The starting design was a 117-residue nanobody directed against the ribonuclease VapC from Thermaceae, and it sat across a largely helical face of the target.

Target sequence: MEIPDLNVWFALLVPEHPFHSQALRYWEEAEDPALVRVTALGLLRLLTNPTAMDGKPLTVAEAWRVYRELRVASGVPLREEPPELEKVLEGFLSGVTPRLWTDAYLAAFALAGGYRLVSFDRDFLRFPGVPLKLLVP

Starting nanobody: DVQLVESGGGVVQPGGSLRLSCVASGYTGGFKSAGWYRQAPGKEREKVAHIITASSTDYADSAKGRFTISRDESKNTVYLQMNSLRPEDTAAYYCRAYFWGSSPGYWGQGTLVTVSS

Predicted complex (target, then binder):
């Protein structure tokens, strides 16, 4: 069971993204990728953000449709937060900077829930014990 | 046993149109994604278009603006609408599709497209 991080989902769904081909290759081989609520919200924010979309953001309605097609048409599940998440997150605190709170949360989600985290970002290696599939940009 | 059957290829004049179809059967999981690929004589097989969802499609530069990939979920059929065809579009066209619970992507046997003056 796998949880791709925000940038993997974003790269997959935005064809102009420089890592789109790598995200698509992951998607084609993936068996059971899932969304986490924080990642889903982040995706909606990025799809409607002018800077992230290189001046061509989706409208709110369009971004919602993209997200719902992923959830419904592709059948990607939304996983609930594991009960032990905060206990695991406490073990990651020495690796957290202000920019890494969401990454630490997602790393804790993966470890506590028994998921493999999927990311382009080597910074996740700072969270020990997290099962990680690192995609090559 | 997943099987993909392409159809719709043929011989057309430059500027013409063709619609390729790829019908899937024998899958046990839901649809994940699909693509159309082509291989011209003496060339490597190349991706032409892919579809993840109705709103998540992409195209090779050579196809952009002329080709449209789409899917009819009720018929589990993936289409490639090819307009403004050029002689350089002459190739064997292959469908590849992925389904949940079926590890590898599956290939069709291909359909020939010839664009000649």
């Amino acid at each position: 069971m796998e949880i791709p991080d925000l940038n993997v989902w974003f790269a997959l769904l935005v064809p102009e993204h420089p890592f789109h081909s790598q995200a698509l290759r992951y998607w084609e081989e993936a068996e059971d990728p899932a969304l986490v609520r924080v990642t889903a919200l982040g995706l909606l924010r990025l799809l409607t953000n002018p800077t992230a979309m290189d001046g061509k953001p989706l409208t709110v309605a369009e971004a919602w449709r993209v997200y719902r097609e992923l959830r419904v048409a592709s059948g990607v599940p939304l996983r609930e937060e594991p009960p032990e998440l905060e206990k695991v997150l406490e073990g990651f605190l020495s690796g957290v900077t202000p920019r890494l709170w969401t990454d630490a949360y997602l790393a804790a989600f993966a470890l506590a829930g028994g998921y493999r985290l999927v990311s382009f970002d080597r910074d996740f290696l700072r969270f020990p014990g997290v099962p990680l599939k690192l995609l090559v940009p | 046993d997943v099987q993909l059957v392409e159809s719709g290829g043929g011989v057309v004049q430059p500027g013409g149109s063709l619609r390729l179809s790829c019908v899937a059967s024998g899958y046990t999981g839901g649809f994940k994604s699909a693509g159309w690929y082509r291989q011209a004589p003496g060339k490597e097989r190349e991706k032409v278009a892919h579809i993840i969802t109705a709103s998540s499609t992409d195209y090779a530069d050579s196809a952009k603006g002329r080709f449209t990939i789409s899917r009819d979920e009720s018929k589990n059929t993936v289409y490639l609408q090819m307009n403004s065809l050029r002689p350089e579009d002459t190739a064997a066209y292959y469908c590849r599709a992925y389904f949940w619970g079926s590890s590898p992507g599956y290939w069709g046997q291909g359909t020939l497209v010839t664009v000649s003056s």

Both chains are numbered sequentially. All structures and outcomes here were computed, and remain predictions unverified by experiment.

In CDR2, I52 lay against the target's L12, L24 and W27, while H50 touched target L24 and hydrogen-bonded to target H20. Binder T53 and S55 bonded to target E69, and binder D58 rested on target P15. From CDR1, K32 reached the target backbone at W27, E28 and A30. In CDR3, Y98 met target E28, and W100 lay against the target's W27, E31 and P33 while bonding to the backbone of its S74. Substitutions always refer to the nanobody, and each mutant was built on and compared with the best design so far.

After I52→Y in CDR2, the modelled interface was plausibly far less stable. Isoleucine had fitted against the target's L12, L24 and W27, whereas the tyrosine mutant could not be placed reliably. A bulky ring with a polar tip probably suited this hydrophobic patch poorly.

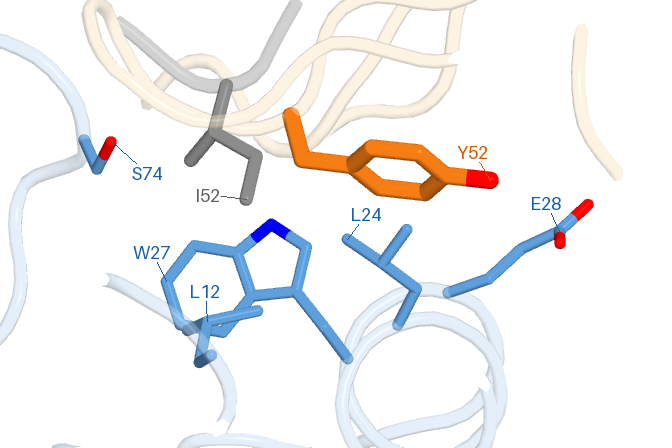
I52→Y beside target L12, L24 and W27, with the old side chain gray, the new one orange and target residues blue. These views use one predicted model apiece and draw its polar contacts as dashes; the text goes by what most predictions agree on, which may be fewer bonds.

Once K32→R in CDR1 and T57→R in CDR2 were in the sequence, predicted affinity was lower. Arginine 32 kept lysine's bonds to the target backbone at W27 and A30, but lost E28 and gained S74. Position 57 only grazed target P15 either way. Despite new contacts elsewhere, binder H50 lost its bond to target H20, hinting at a less favorable seating.

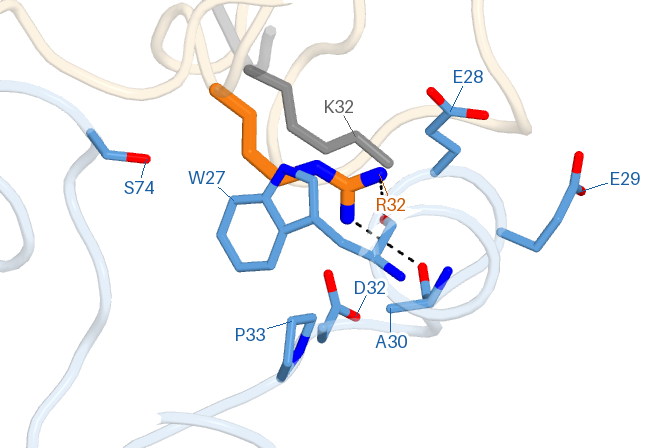
K32→R with target W27, E28, A30 and S74.

In the mutant with S55→M and S56→N, both in CDR2, the computed association was about as strong as in the best design so far. Methionine gave up serine's side-chain bond to target E69, but kept the backbone bond and lay along the target's E62, R65, V66 and E69. Asparagine settled against target L13. Added packing may have offset the lost bond, and the pair was not retained.

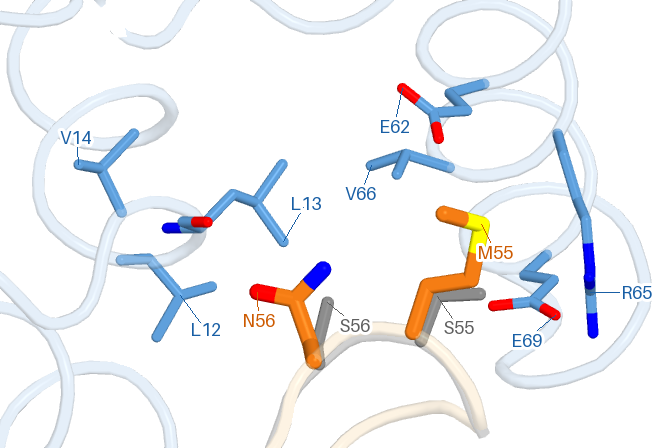
S55→M and S56→N with target L13, E62, R65, V66 and E69.

In the presence of H50→W in CDR2, predicted binding appeared greatly diminished. Tryptophan still touched target L24 and reached E28, but lost both the packing and the hydrogen bond with target H20. The smaller histidine ring probably placed its polar nitrogen where the indole could not.

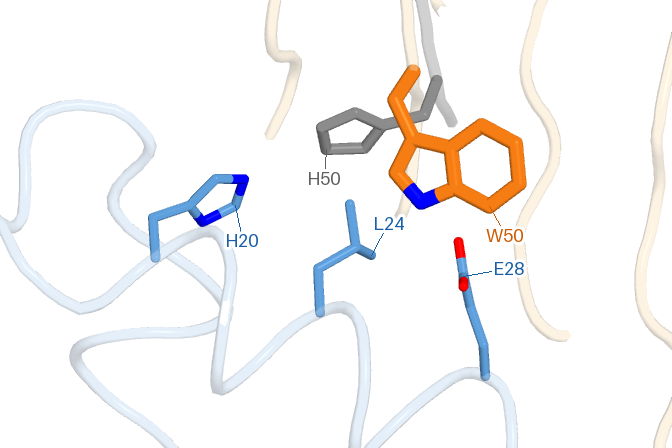
H50→W with target H20, L24 and E28.

The computed verdict on S56→T in CDR2 was improved binding. Serine had only brushed the target's L13 and V66, whereas threonine rested against L13, plausibly covering nonpolar surface with its extra methyl group. This mutant became the best design so far.

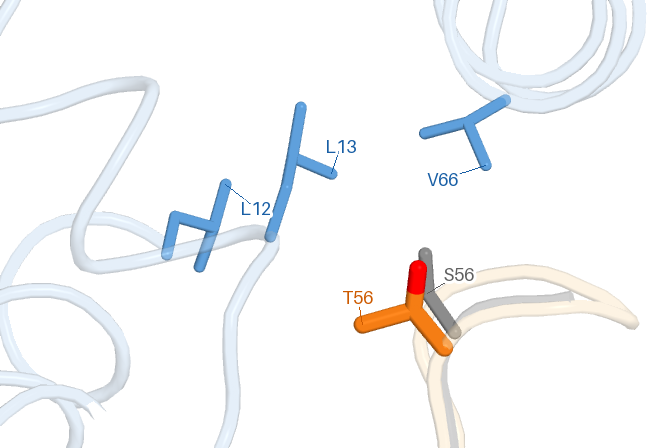
S56→T with target L12, L13 and V66.

With F31→P in CDR1 and Y98→Q and W100→Y in CDR3, the predicted interface was much less stable. Position 31 stayed peripheral. Glutamine 98 touched target E28 without tyrosine's hydrogen bond, and tyrosine 100 left the target's W27 and E31 for D32, P33, V76 and P77. Binder K32 and H50 also lost hydrogen bonds, and no single substitution could be blamed.

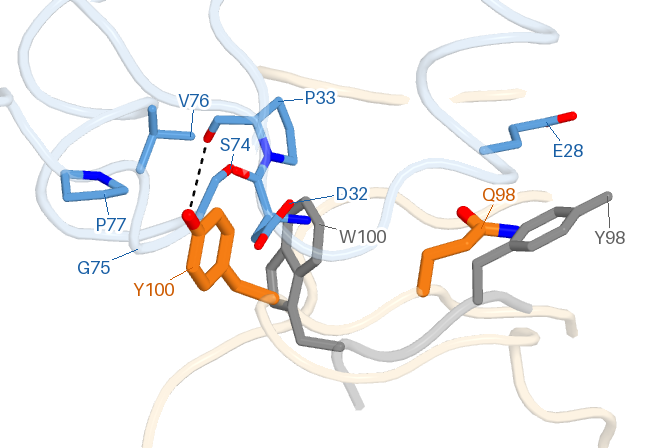
W100→Y and Y98→Q with target E28, D32, P33, V76 and P77.

Affinity was expected to fall once S55→V and Y98→L were introduced. Valine 55 lost serine's bonds to target E69 and made only glancing contacts, while leucine 98 touched target E28 but had no hydroxyl to offer it. Binder I52 also withdrew from the target's L24 and W27, and H50 lost its bond to target H20. New backbone bonds elsewhere apparently did not compensate.

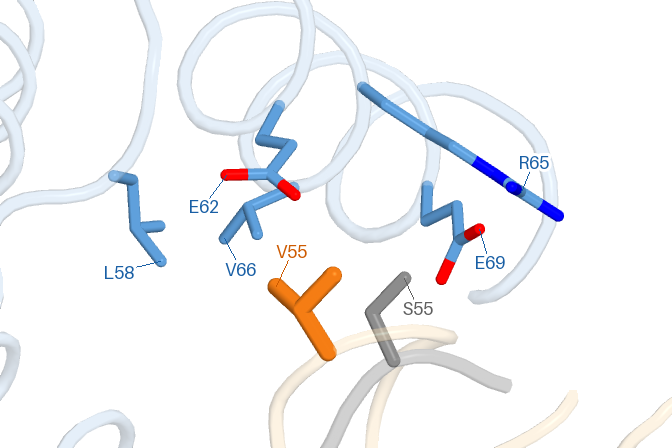
S55→V with target L58, E62, V66 and E69.

The mutant combining I52→S, Y98→V and W100→A was modelled to hold the target far more weakly than the best design so far. Serine 52 scarcely reached the target's L12 and L24, valine 98 touched target E28 without bonding, and alanine 100 had no lasting contact. The nanobody shifted, probably because so much hydrophobic surface had been removed at once.

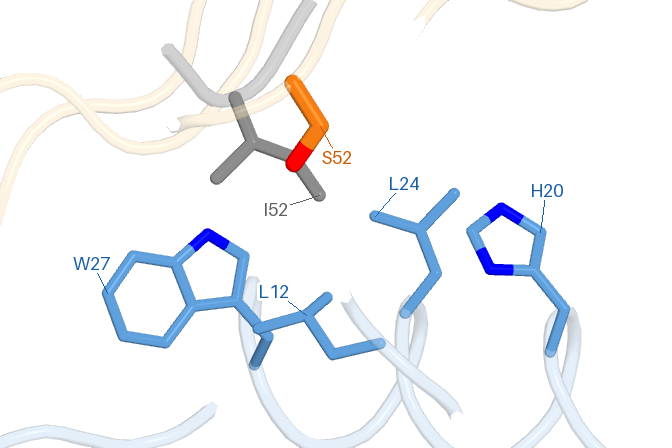
I52→S with target L12, L24 and W27.

With I52→T, S55→G and T57→I together in CDR2, computed binding appeared sharply diminished. No dependable pose emerged, so the new contacts were unknown. Threonine brought polarity to the position facing the target's L12, L24 and W27, and glycine removed a hydroxyl that had bonded to target E69; either may have contributed.

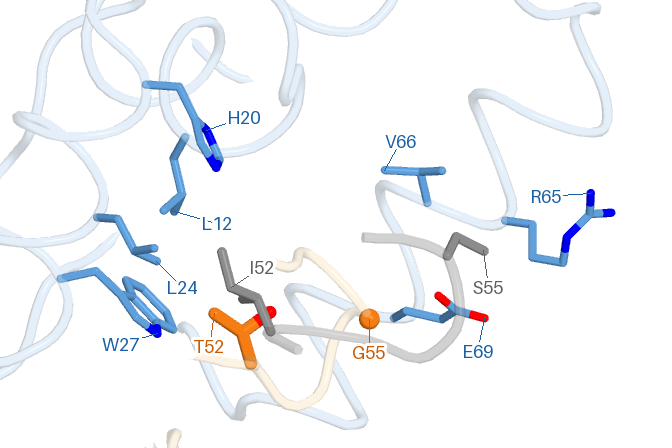
I52→T and S55→G with target L12, L24, W27 and E69.

For Y98→S alone, the predicted verdict was greatly reduced binding. Serine still hydrogen-bonded to target E28 but no longer packed against it. Binder H50 lost its bond to target H20, and I52 lost contact with target L24. A hydroxyl thus seemed insufficient, and tyrosine's ring and reach probably helped to seat the neighboring residues.

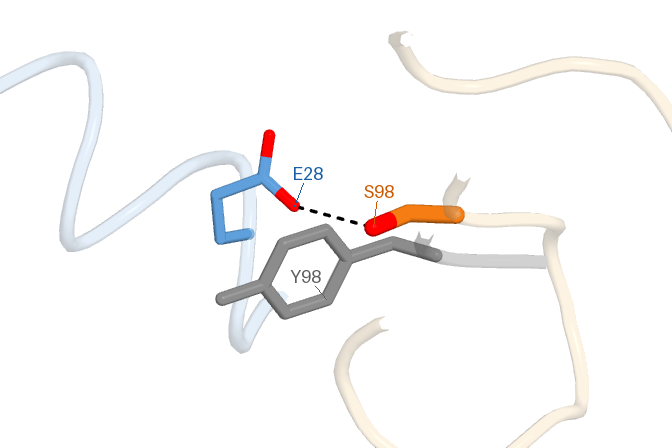
Y98→S with target E28.

After I52→P, A54→G and T56→D in CDR2, the modelled interface was plausibly much less stable. The nanobody found no convincing position on the target. Proline and glycine may have reshaped the loop, and aspartate put a charge where threonine had touched target L13, but these effects could not be separated.

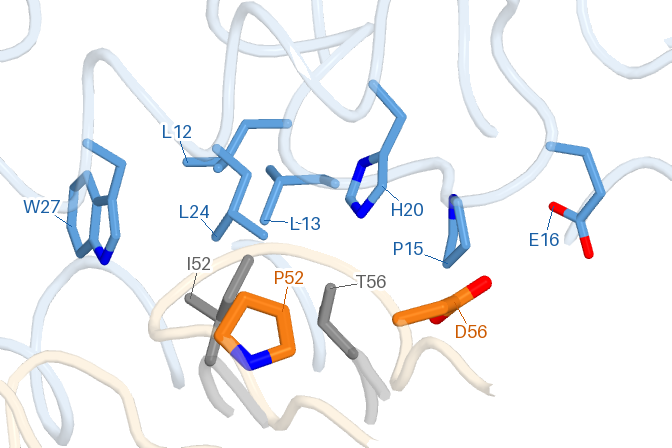
I52→P and T56→D, laid onto the earlier design's pose, with target L12, L13, L24 and W27.

Once K32→Y and A54→E were present, predicted affinity was far lower. Here too the pose was uncertain. Tyrosine lacked the flexible, charged arm with which lysine had reached the target backbone at W27, E28 and A30. Glutamate 54 might also have been repelled by target E69, which alanine had just skimmed.

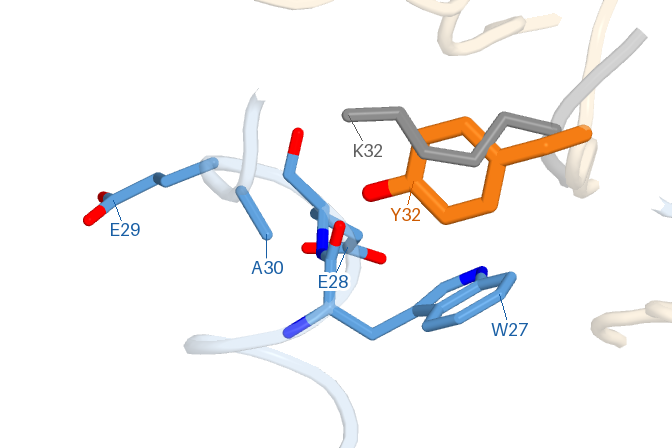
K32→Y, laid onto the earlier design's pose, with target W27, E28 and A30.

In the mutant with I52→V, S55→T and T56→A, the computed association was much weaker than in the best design so far. Valine 52 kept only target L12 of isoleucine's partners, while alanine 56 touched the target's L13 and P15. Threonine 55 did not reproduce serine's bonds to target E69, and binder T53 and Y98 lost their bonds to the target's E69 and E28, respectively. These combined losses may explain the drop.

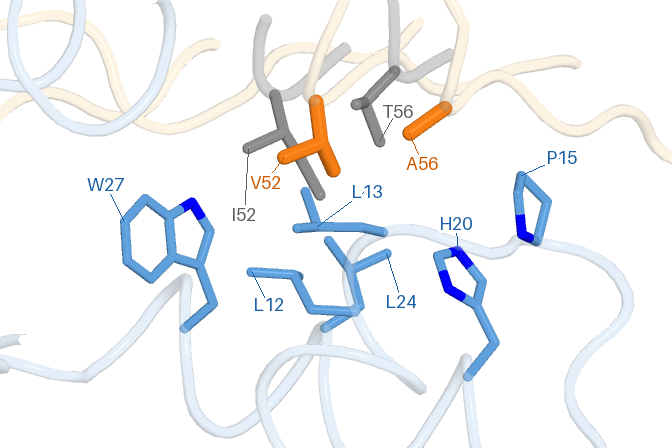
I52→V and T56→A with target L12, L13, P15, L24 and W27.

In the presence of W100→M and S102→V in CDR3, predicted binding appeared enhanced. Methionine gave up tryptophan's contacts with the target's W27, E31 and S74, and lay along the loop residues D32, P33 and G75. Valine 102 brushed target E31, where serine had made no stable contact. Binder K32 gained a bond to target S74, and binder S33 one to target W27, so a flexible side chain at 100 may have let CDR1 settle. Both substitutions were carried forward, their individual contributions unresolved.

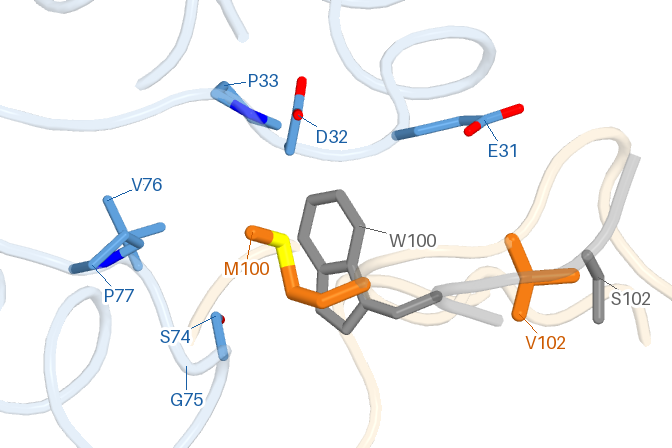
W100→M and S102→V with target E31, D32, P33 and G75.

The computed verdict on I52→F with M100→S was severely reduced binding. No reliable complex was obtained. Phenylalanine, like tyrosine, may have been too large beside the target's L12, L24 and W27, while serine was probably too short to replace methionine against target P33 and its neighbors.

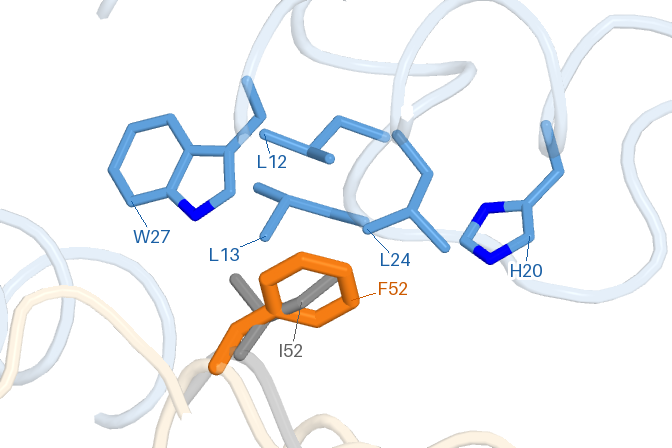
I52→F with target L12, L24 and W27.

After I52→V, T56→V and T57→M, the predicted interface was plausibly more stable. Valine 52 lost target L24 but this time kept both L12 and W27. Valine 56 added target V66 to threonine's contacts with L13 and P15, consistent with a nonpolar side chain suiting that surface. Methionine 57 remained marginal to target P15. All three were retained, and the contrast with the earlier I52→V mutant suggested that its effect depended on the neighboring residues.

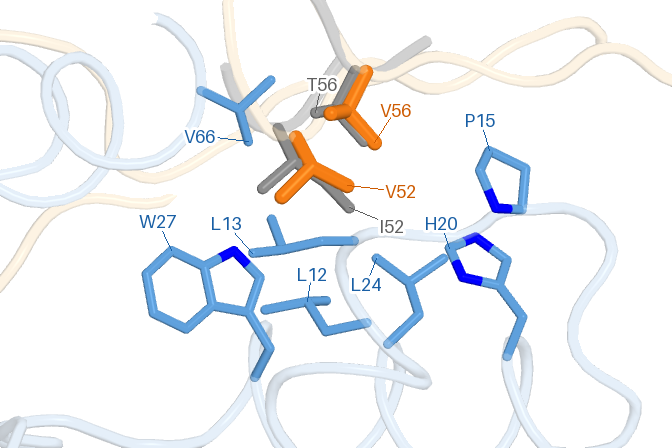
I52→V and T56→V with target L12, L13, P15, L24, W27 and V66.

This mutant was the best design overall, with a confidently modelled interface and far better predicted binding than the start. It carried I52→V, S56→V, T57→M, W100→M and S102→V.

Final nanobody: DVQLVESGGGVVQPGGSLRLSCVASGYTGGFKSAGWYRQAPGKEREKVAHIVTASVMDYADSAKGRFTISRDESKNTVYLQMNSLRPEDTAAYYCRAYFMGVSPGYWGQGTLVTVSS

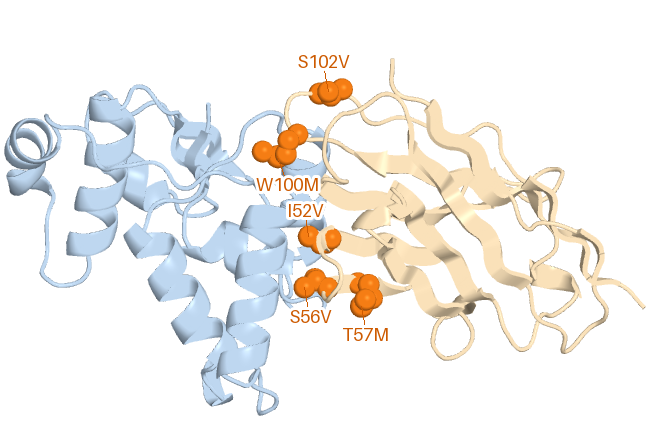
The final complex, with the target pale blue, the nanobody pale orange and the side chains differing from the start as orange spheres.

The predictions favored compact aliphatic side chains on the target's hydrophobic surface: isoleucine or, with suitable neighbors, valine at binder position 52 against L12 and W27, and threonine or valine at 56 against L13 and P15. Around these, they favored keeping binder K32 for the target backbone at W27, E28 and A30, H50 for target H20, and Y98 for packing against target E28. The hydroxyls of binder T53 and S55 suited target E69, although methionine at 55 was tolerated alongside asparagine at 56. Methionine at 100, tested with valine at 102, suited the target loop around P33.

The predictions argued against aromatic residues at 52, tryptophan at 50 and replacement of Y98. Polar residues or proline at 52, substitutions at 32 and very small residues at 100 also fared poorly, though only ever in combination with other changes. Every mutant seen to lose the bond between binder H50 and target H20 had weaker predicted binding, making that contact a useful one to preserve.